# Tuning a minibinder against a thioredoxin-like protein

The target is a thioredoxin-like fold domain-containing protein from Alphaproteobacteria.

Target sequence: MNELKLIAIITVMTVGGMSKAFADQMVFVHSPGCMYCQMWREEILPIYHKTAEGKRLPLREVNLDKGMPDDLKDLAYPSFTPTFIIVDSENHEVGRILGYNPEFFWGFVQKFIRKIDPKFES

The starting design is a helical minibinder of 73 residues: QSLKERLRRIFRENGFSDEQAEQVMSVILGRFPKEDPRRMERAVRRAARLARGLRGPRRATYAVMRLVAALLA

Folding the sequences together gives this model.
């Protein structure tokens, strides 16, 4: 599933030089030395793409030390890391998750997915 | 009543949405899992009161920052 969405994005980007098309995304905003960023990488990242949630929201990593990408500059600037920002295909913010707590993480993700996909089943 | 239920009530009394309250609890309970529940409740009450005048995502972020500072002290 992630491969199909990546292929679709690449295809749009390479066909005729049209404007980039965005997918619904999980934007993982991280920084060097962030302990809870590392915990998420160890506990969730290895399985993220295999989950229904991860297939629905392809991961995009943003190193905050390098600044927010131009296409995300209209989002409220993250106050700390990790911050997980769910965006729709037009880069509008659906919701964000402050920090990482394994007890709460998946619940937030599912709630935000249902704002753009109300019948989502995990 | 569980600690989470008491904290949710404190947040609601100070104008936090359920989502904002869950965001703050997610961070604080994860970072301070062994904290004394009574100390946690007192810190949350103070932070929520100080944050009540803020709007939107700033309210949850401010409450988190105040709580981290208070619980590290």
């Amino acid at each position: 599933m992630n491969e199909l969405k990546l292929i679709a994005i690449i295809t749009v980007m390479t066909v005729g030089g049209m404007s980039k098309a965005f997918a619904d995304q999980m934007v993982f905003v991280h920084s060097p030395g962030c302990m809870y960023c590392q915990m998420w990488r160890e506990e969730i990242l290895p399985i993220y793409h295999k989950t229904a949630e991860g297939k629905r929201l392809p991961l995009r990593e943003v190193n905050l030390d390098k600044g927010m990408p131009d296409d995300l500059k209209d989002l409220a600037y993250p106050s700390f890391t990790p911050t997980f920002i769910i965006v729709d295909s037009e880069n509008h913010e659906v919701g964000r998750i402050l920090g990482y707590n394994p007890e709460f993480f998946w619940g937030f993700v599912q709630k935000f997915i249902r704002k753009i996909d109300p019948k989502f089943e995990s | 009543q569980s600690l989470k239920e008491r904290l949710r009530r404190i947040f609601r009394e100070n104008g936090f949405s359920d989502e904002q309250a869950e965001q703050v609890m997610s961070v604080i309970l994860g970072r301070f899992p062994k904290e004394d529940p009574r100390r946690m409740e007192r810190a949350v009450r103070r932070a929520a009161r100080l944050a009540r005048g803020l709007r939107g995502p700033r309210r949850a972020t401010y409450a988190v920052m105040r709580l981290v500072a208070a619980l590290l002290a």

The site on the target combines a helical face, carrying Phe104, Phe108, Lys111, Phe112 and Lys115, with a strand running from Arg96 to Leu98. Target loops add Phe80, Asn101 and Glu103, and another helix supplies Tyr36. The binder meets this surface mostly through its second helix.

Each candidate mutates the current lead, the best binder so far, and is compared with it. All structures and binding effects here are computed, not measured.

## Glu22Ser and Ser26Asn

Do Glu22Ser and Ser26Asn damage the interface?

Prediction: Yes, binding likely suffers.

In the starting binder, Glu22 rests against target Phe108, while Ser26 meets target Phe104 and Phe108 and makes a backbone hydrogen bond to Asn101. The candidate cannot be placed reliably on the target. Shortening one side chain while enlarging the other may spoil the fit against the rings.

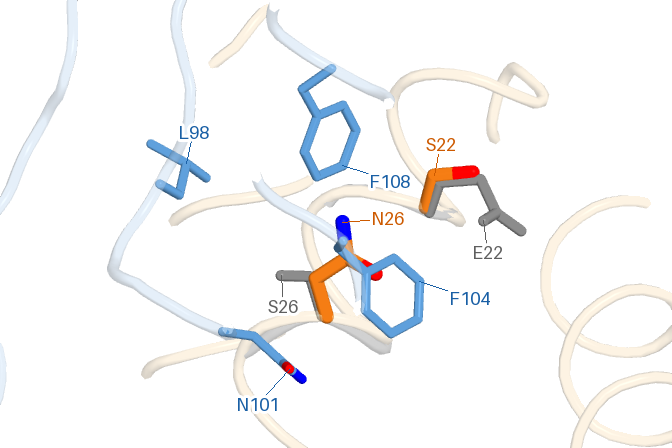
Glu22Ser and Ser26Asn overlaid on the lead's pose, with old side chains gray, new ones orange, and target Leu98, Asn101, Phe104 and Phe108 blue. Here and below, any dashes link polar atoms that lie close in one sampled model; some don't hold up in repeat predictions, and the text doesn't count them.

## Gly30Ala and Ala69Ser

Is Gly30Ala with Ala69Ser an upgrade?

Prediction: No, a predicted downgrade.

Binder Gly30, in helix 2, only grazes target Tyr36 and Asn101, and binder Ala69, in helix 4, has no lasting target contact. With no dependable binding geometry for the candidate, the contacts cannot tell us which mutation is responsible.

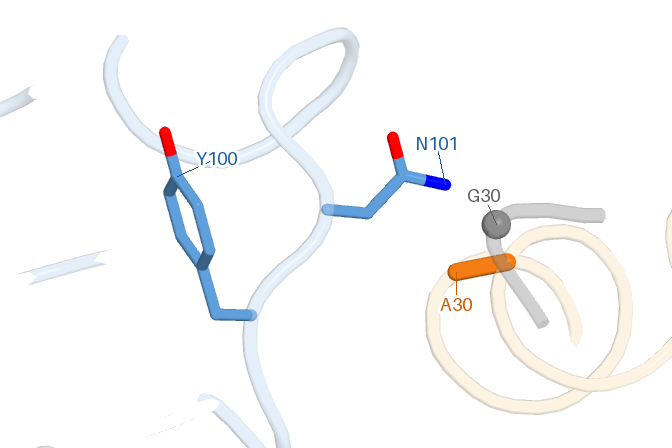
Gly30Ala beside target Tyr100 and Asn101.

## Glu19Gln

Assume Glu19Gln is introduced. Is binding predicted to drop?

Prediction: Yes, it is predicted to drop.

Glu19, in the binder's second helix, forms salt bridges with target Lys111 and Lys115 and leans on Phe112. Glutamine is about the same size but neutral, so the lost charge is the likely cause, although the candidate's placement is uncertain.

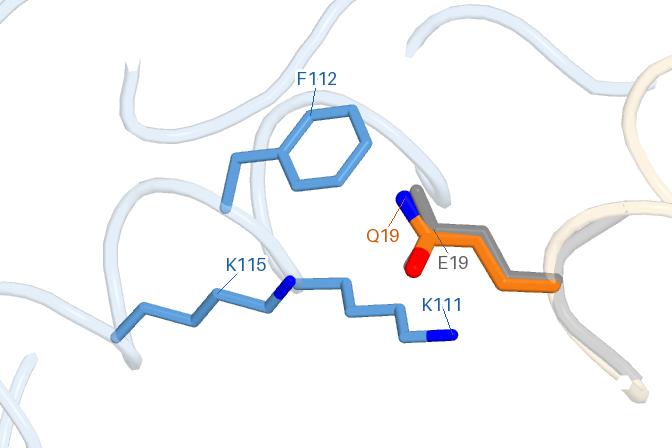
Glu19Gln overlaid on the lead's pose, near target Lys111, Phe112 and Lys115.

## Leu72Ala

Suppose you are deciding whether to order Leu72Ala. Does it bind better or worse than the current lead?

Prediction: Better; modelled binding improves.

Near the end of the binder's fourth helix, neither leucine nor alanine keeps contact with the target, so the interface offers no explanation. Leu72Ala is carried forward.

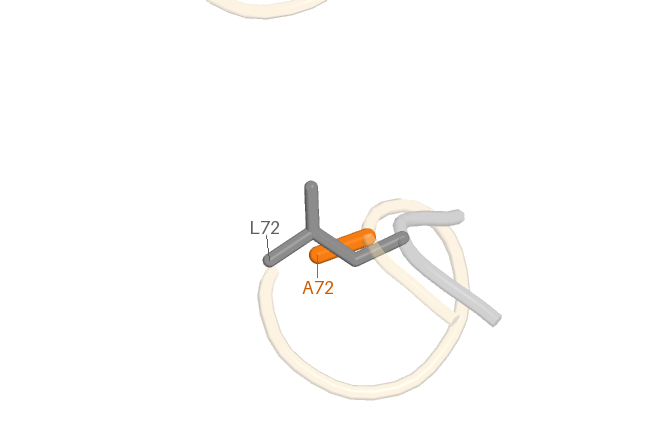
Leu72Ala, with no target residue close enough to be drawn.

## Glu22His and Arg31Ala

Is the effect of Glu22His with Arg31Ala on affinity enhancing, neutral or detrimental?

Prediction: Strongly detrimental to computed affinity.

Both original side chains reach from helix 2 to aromatic rings: binder Glu22 to target Phe108, and binder Arg31 to target Tyr36. The candidate finds no convincing pose. Alanine lacks arginine's reach and histidine is bulkier than glutamate, so either could disturb the packing.

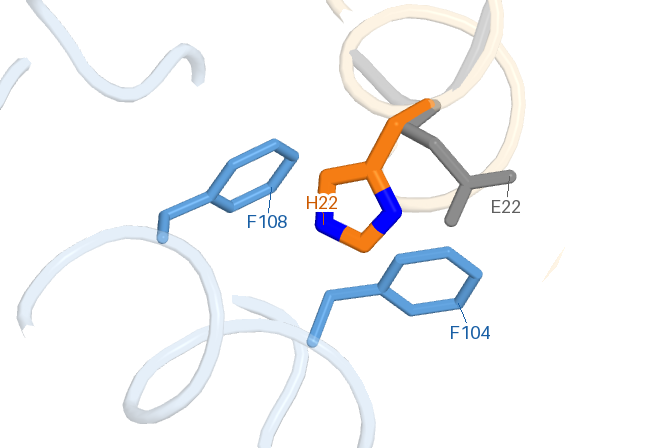
Glu22His overlaid on the lead's pose, near target Phe104 and Phe108.

## Glu22Asp and Gln23Arg

Thinking about Glu22Asp with Gln23Arg: worth it?

Prediction: Probably not; binding is predicted to fall sharply.

Binder Gln23, in helix 2, hydrogen-bonds to the backbone of target Arg96 and Leu98 while nestling against Leu98 and Phe108. Its amide can both donate and accept hydrogen bonds, whereas arginine's side chain only donates. Aspartate also shortens binder position 22's reach toward target Phe108. Both explanations are tentative, since the new pose is unresolved.

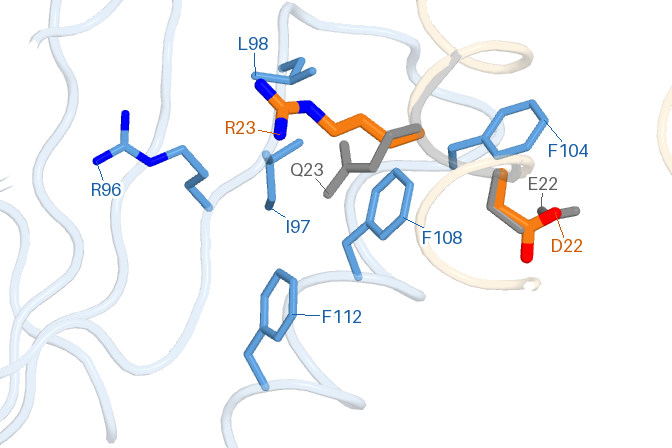
Glu22Asp and Gln23Arg overlaid on the lead's pose, near target Arg96, Leu98 and Phe108.

## Glu13Arg, Gly30Ala and Leu54Gly

Would Glu13Arg, Gly30Ala and Leu54Gly together damage the interface?

Prediction: No, they are expected to benefit binding greatly.

Where glycine only skims the surface, binder Ala30 settles against target Asn101. Alanine also favors a helix more than glycine does. Binder positions 13, in helix 1, and 54, in a loop, hold no persistent target contact before or after.

It is tempting to credit Ala30, but the same mutation fares worse alongside Ala69Ser, so the gain can only be assigned to the trio. All three join the current lead.

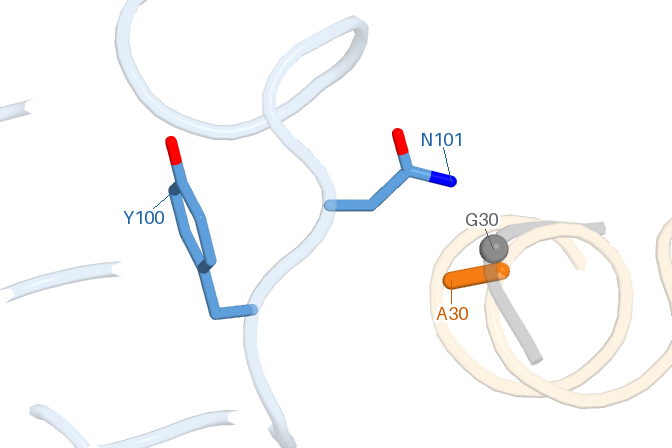
Gly30Ala with target Tyr100 and Asn101.

## Glu22Asp and Gln23Trp

Is Glu22Asp with Gln23Trp an upgrade?

Prediction: No, a major predicted downgrade.

In the current lead, Glu22 lies against both target Phe104 and Phe108, and binder Gln23 still bonds to the target strand. The candidate has no trustworthy pose. Tryptophan's large ring probably cannot reproduce glutamine's hydrogen bonds, though Glu22Asp again prevents a clean reading.

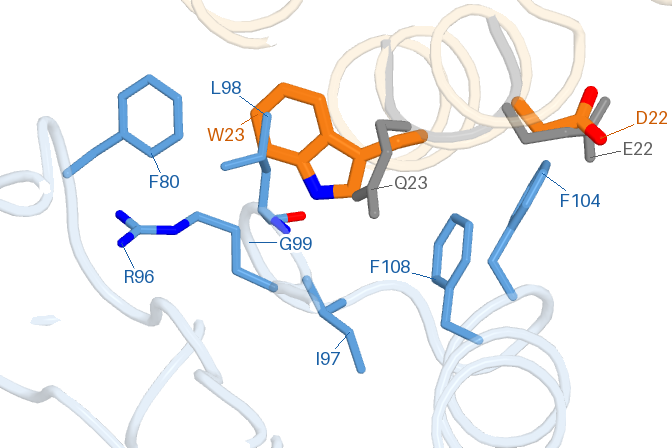
Glu22Asp and Gln23Trp overlaid on the lead's pose, near target Arg96, Leu98, Phe104 and Phe108.

## Val64Ala and Met65Thr

If Val64Ala and Met65Thr are introduced, is binding predicted to drop?

Prediction: No, it is predicted to rise.

In binder helix 4, Ala64 keeps valine's contact with target Phe80. Binder Met65 only brushes that ring, and Thr65 lightly touches both it and target Ser79. Smaller side chains may let the helix sit more comfortably against this loop, but the contacts change too little to establish that. Both mutations are kept.

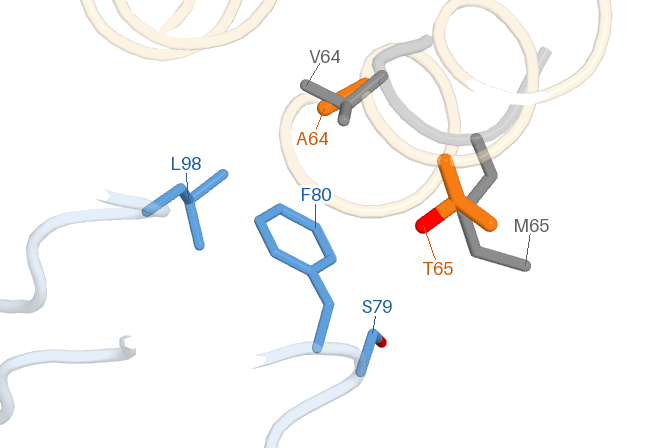
Val64Ala and Met65Thr near target Ser79, Phe80 and Leu98.

## Arg13Glu, Glu22Ser and Ser26Asn

Would a candidate with Arg13Glu, Glu22Ser and Ser26Asn bind better or worse than the current lead?

Prediction: Much worse; computed binding drops steeply.

This repeats the first candidate's pair and reverses the charge at binder position 13, which has no stable target contact in the lead. Again no reliable pose emerges. That suggests binder Glu22 and Ser26 suit target Phe104 and Phe108 better, although the reversal may contribute.

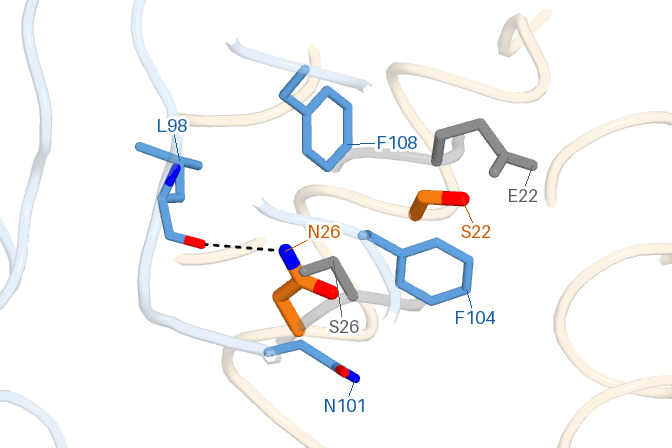
Glu22Ser and Ser26Asn near target Leu98, Asn101, Phe104 and Phe108.

## Glu22Trp

How does Glu22Trp classify for affinity: enhancing, neutral or detrimental?

Prediction: Highly detrimental in the model.

An aromatic residue looks like a natural partner for target Phe104 and Phe108, and tryptophan does contact both, just as glutamate does. The contacts alone therefore don't explain the loss. Tryptophan may be too bulky, or the negative charge may matter near target Lys111.

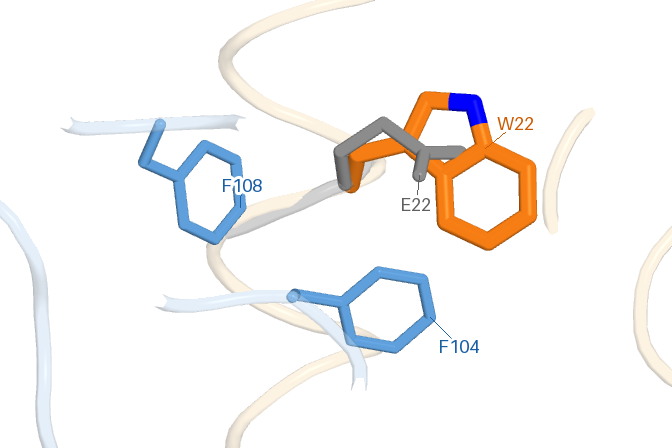
Glu22Trp beside target Phe104 and Phe108.

## Glu19Asp and Glu22Arg

What about Glu19Asp with Glu22Arg: worth a try?

Prediction: Probably not; a large fall in binding is expected.

The shorter binder Asp19 keeps a salt bridge to target Lys111 but loses Lys115 and Phe112. Binder Arg22 still lies against target Phe104 and Phe108, yet brings a positive charge close to Lys111. Lost reach and added repulsion plausibly both contribute.

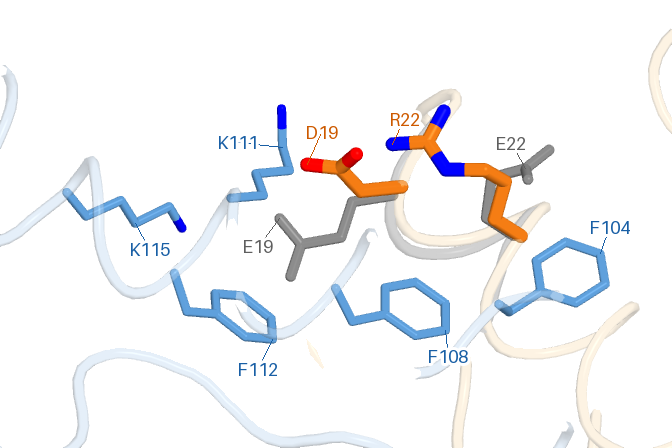
Glu19Asp and Glu22Arg with target Phe104, Phe108, Lys111, Phe112 and Lys115.

## Gln23Tyr, Thr61Asn and Ala64Trp

Do Gln23Tyr, Thr61Asn and Ala64Trp harm the interface?

Prediction: Yes, modelled binding suffers badly.

Tyrosine removes the binder amide that bonds to the target strand. In binder helix 4, Thr61 only skims target Ser79 and Leu98, while binder Ala64 sits against target Phe80, where tryptophan may not fit. The candidate's placement is too uncertain to separate these effects.

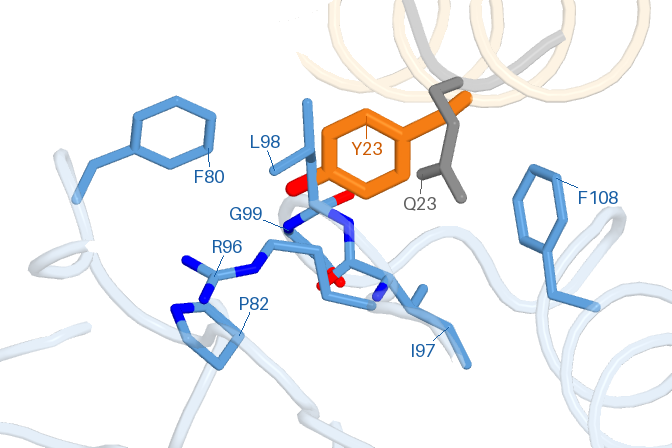
Gln23Tyr overlaid on the lead's pose, near target Phe80, Arg96, Leu98 and Phe108.

## Glu22Ile, Ser26Asn and Leu29Pro

Are Glu22Ile, Ser26Asn and Leu29Pro an upgrade?

Prediction: No, a steep downgrade is predicted.

Binder Ile22 still meets target Phe104 and Phe108, but binder Asn26 trades serine's contacts for a hydrogen bond to the backbone of target Leu98. Binder position 29 shifts its glancing contact from target Asn101 to Tyr36.

The effects spread. Binder Glu19 loses target Lys115 and Phe112 and presses against Phe108 and Lys111, while binder Ala30 leaves target Asn101 for a backbone hydrogen bond to Tyr36. This suggests helix 2 has shifted, perhaps because proline disrupts helical hydrogen bonding.

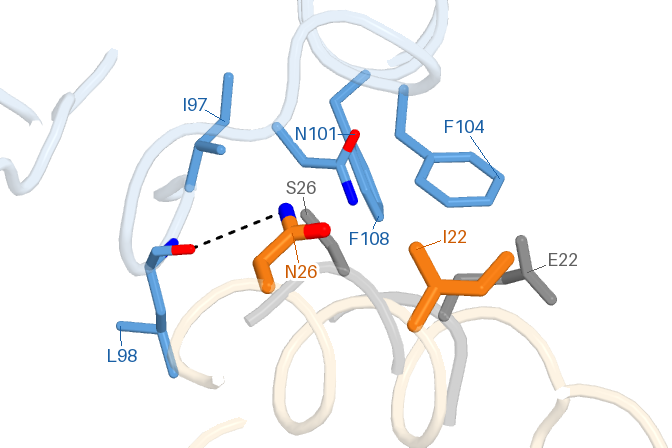
Glu22Ile and Ser26Asn near target Leu98, Asn101, Phe104 and Phe108.

## Lys4Glu and Gly54Leu

Assume Lys4Glu and Gly54Leu are introduced. Should we expect binding to drop?

Prediction: Yes, a large drop is predicted.

Binder Lys4, in helix 1, forms a salt bridge with target Glu103. Glutamate loses that contact, as expected for like charges, and binder Glu22 also slips off target Phe104. The broken bridge is a plausible cause, but restoring leucine at binder position 54 could affect that loop without touching the target.

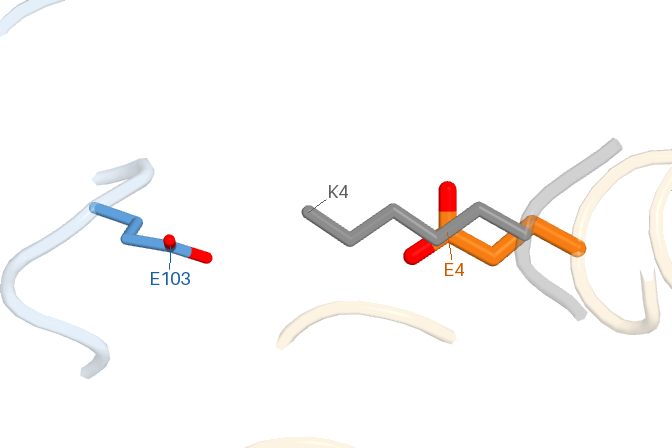
Lys4Glu near target Glu103.

## Ala30Gln

Before ordering Ala30Gln, should you expect better or worse binding than the current lead?

Prediction: Far worse; predicted binding drops heavily.

Glutamine keeps alanine's contact with target Asn101, reaches Tyr36 and hydrogen-bonds to the backbone of Tyr100. These added contacts don't account for the loss. Confining a long polar side chain and stripping away its water may cost more than they return.

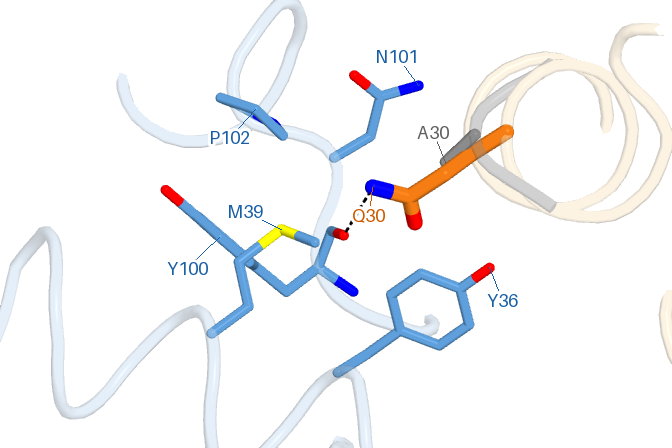
Ala30Gln among target Tyr36, Tyr100 and Asn101.

## What this target wants from a binder

The best design carries Glu13Arg, Gly30Ala, Leu54Gly, Val64Ala, Met65Thr and Leu72Ala. It has a confidently modelled interface and is predicted to bind far better than the starting design.

Final sequence: QSLKERLRRIFRRNGFSDEQAEQVMSVILARFPKEDPRRMERAVRRAARLARGGRGPRRATYAATRLVAALAA

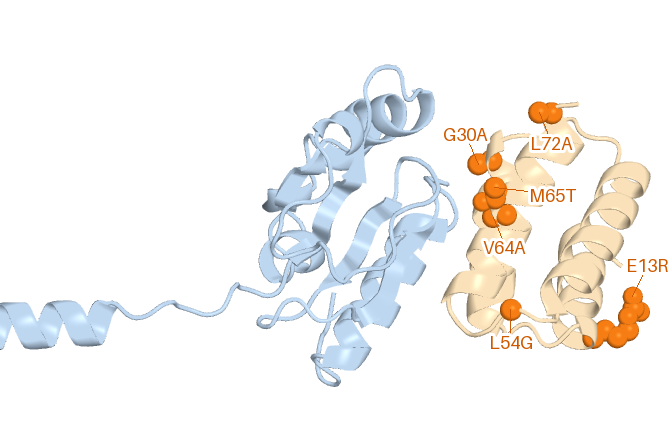
The whole final complex, with the target pale blue, the binder pale orange and side chains that differ from the start as orange spheres.

The predictions favor keeping the main contacts of binder helix 2. Glu19 offers both negative charge and reach to target Lys111 and Lys115. Binder Glu22 and Ser26 cover target Phe104 and Phe108, and binder Gln23 presents an amide to the target strand. Around them, binder Lys4 pairs with target Glu103, binder Val27 meets target Phe80 and Leu98, and binder Arg31 lies against target Tyr36 and Phe80. Among these binder residues, only Glu19 and Glu22 are tested by single mutations.

The predictions also favor small side chains at the edges: alanine at binder position 30 against target Asn101, and the binder's Ala64 and Thr65 together beside target Phe80. They argue against neutralizing binder position 19, or placing tryptophan at 22 or glutamine at 30. Less directly, they disfavor bulky replacements at 23 and 64, asparagine at 26, proline within helix 2, and charges that match their target neighbors.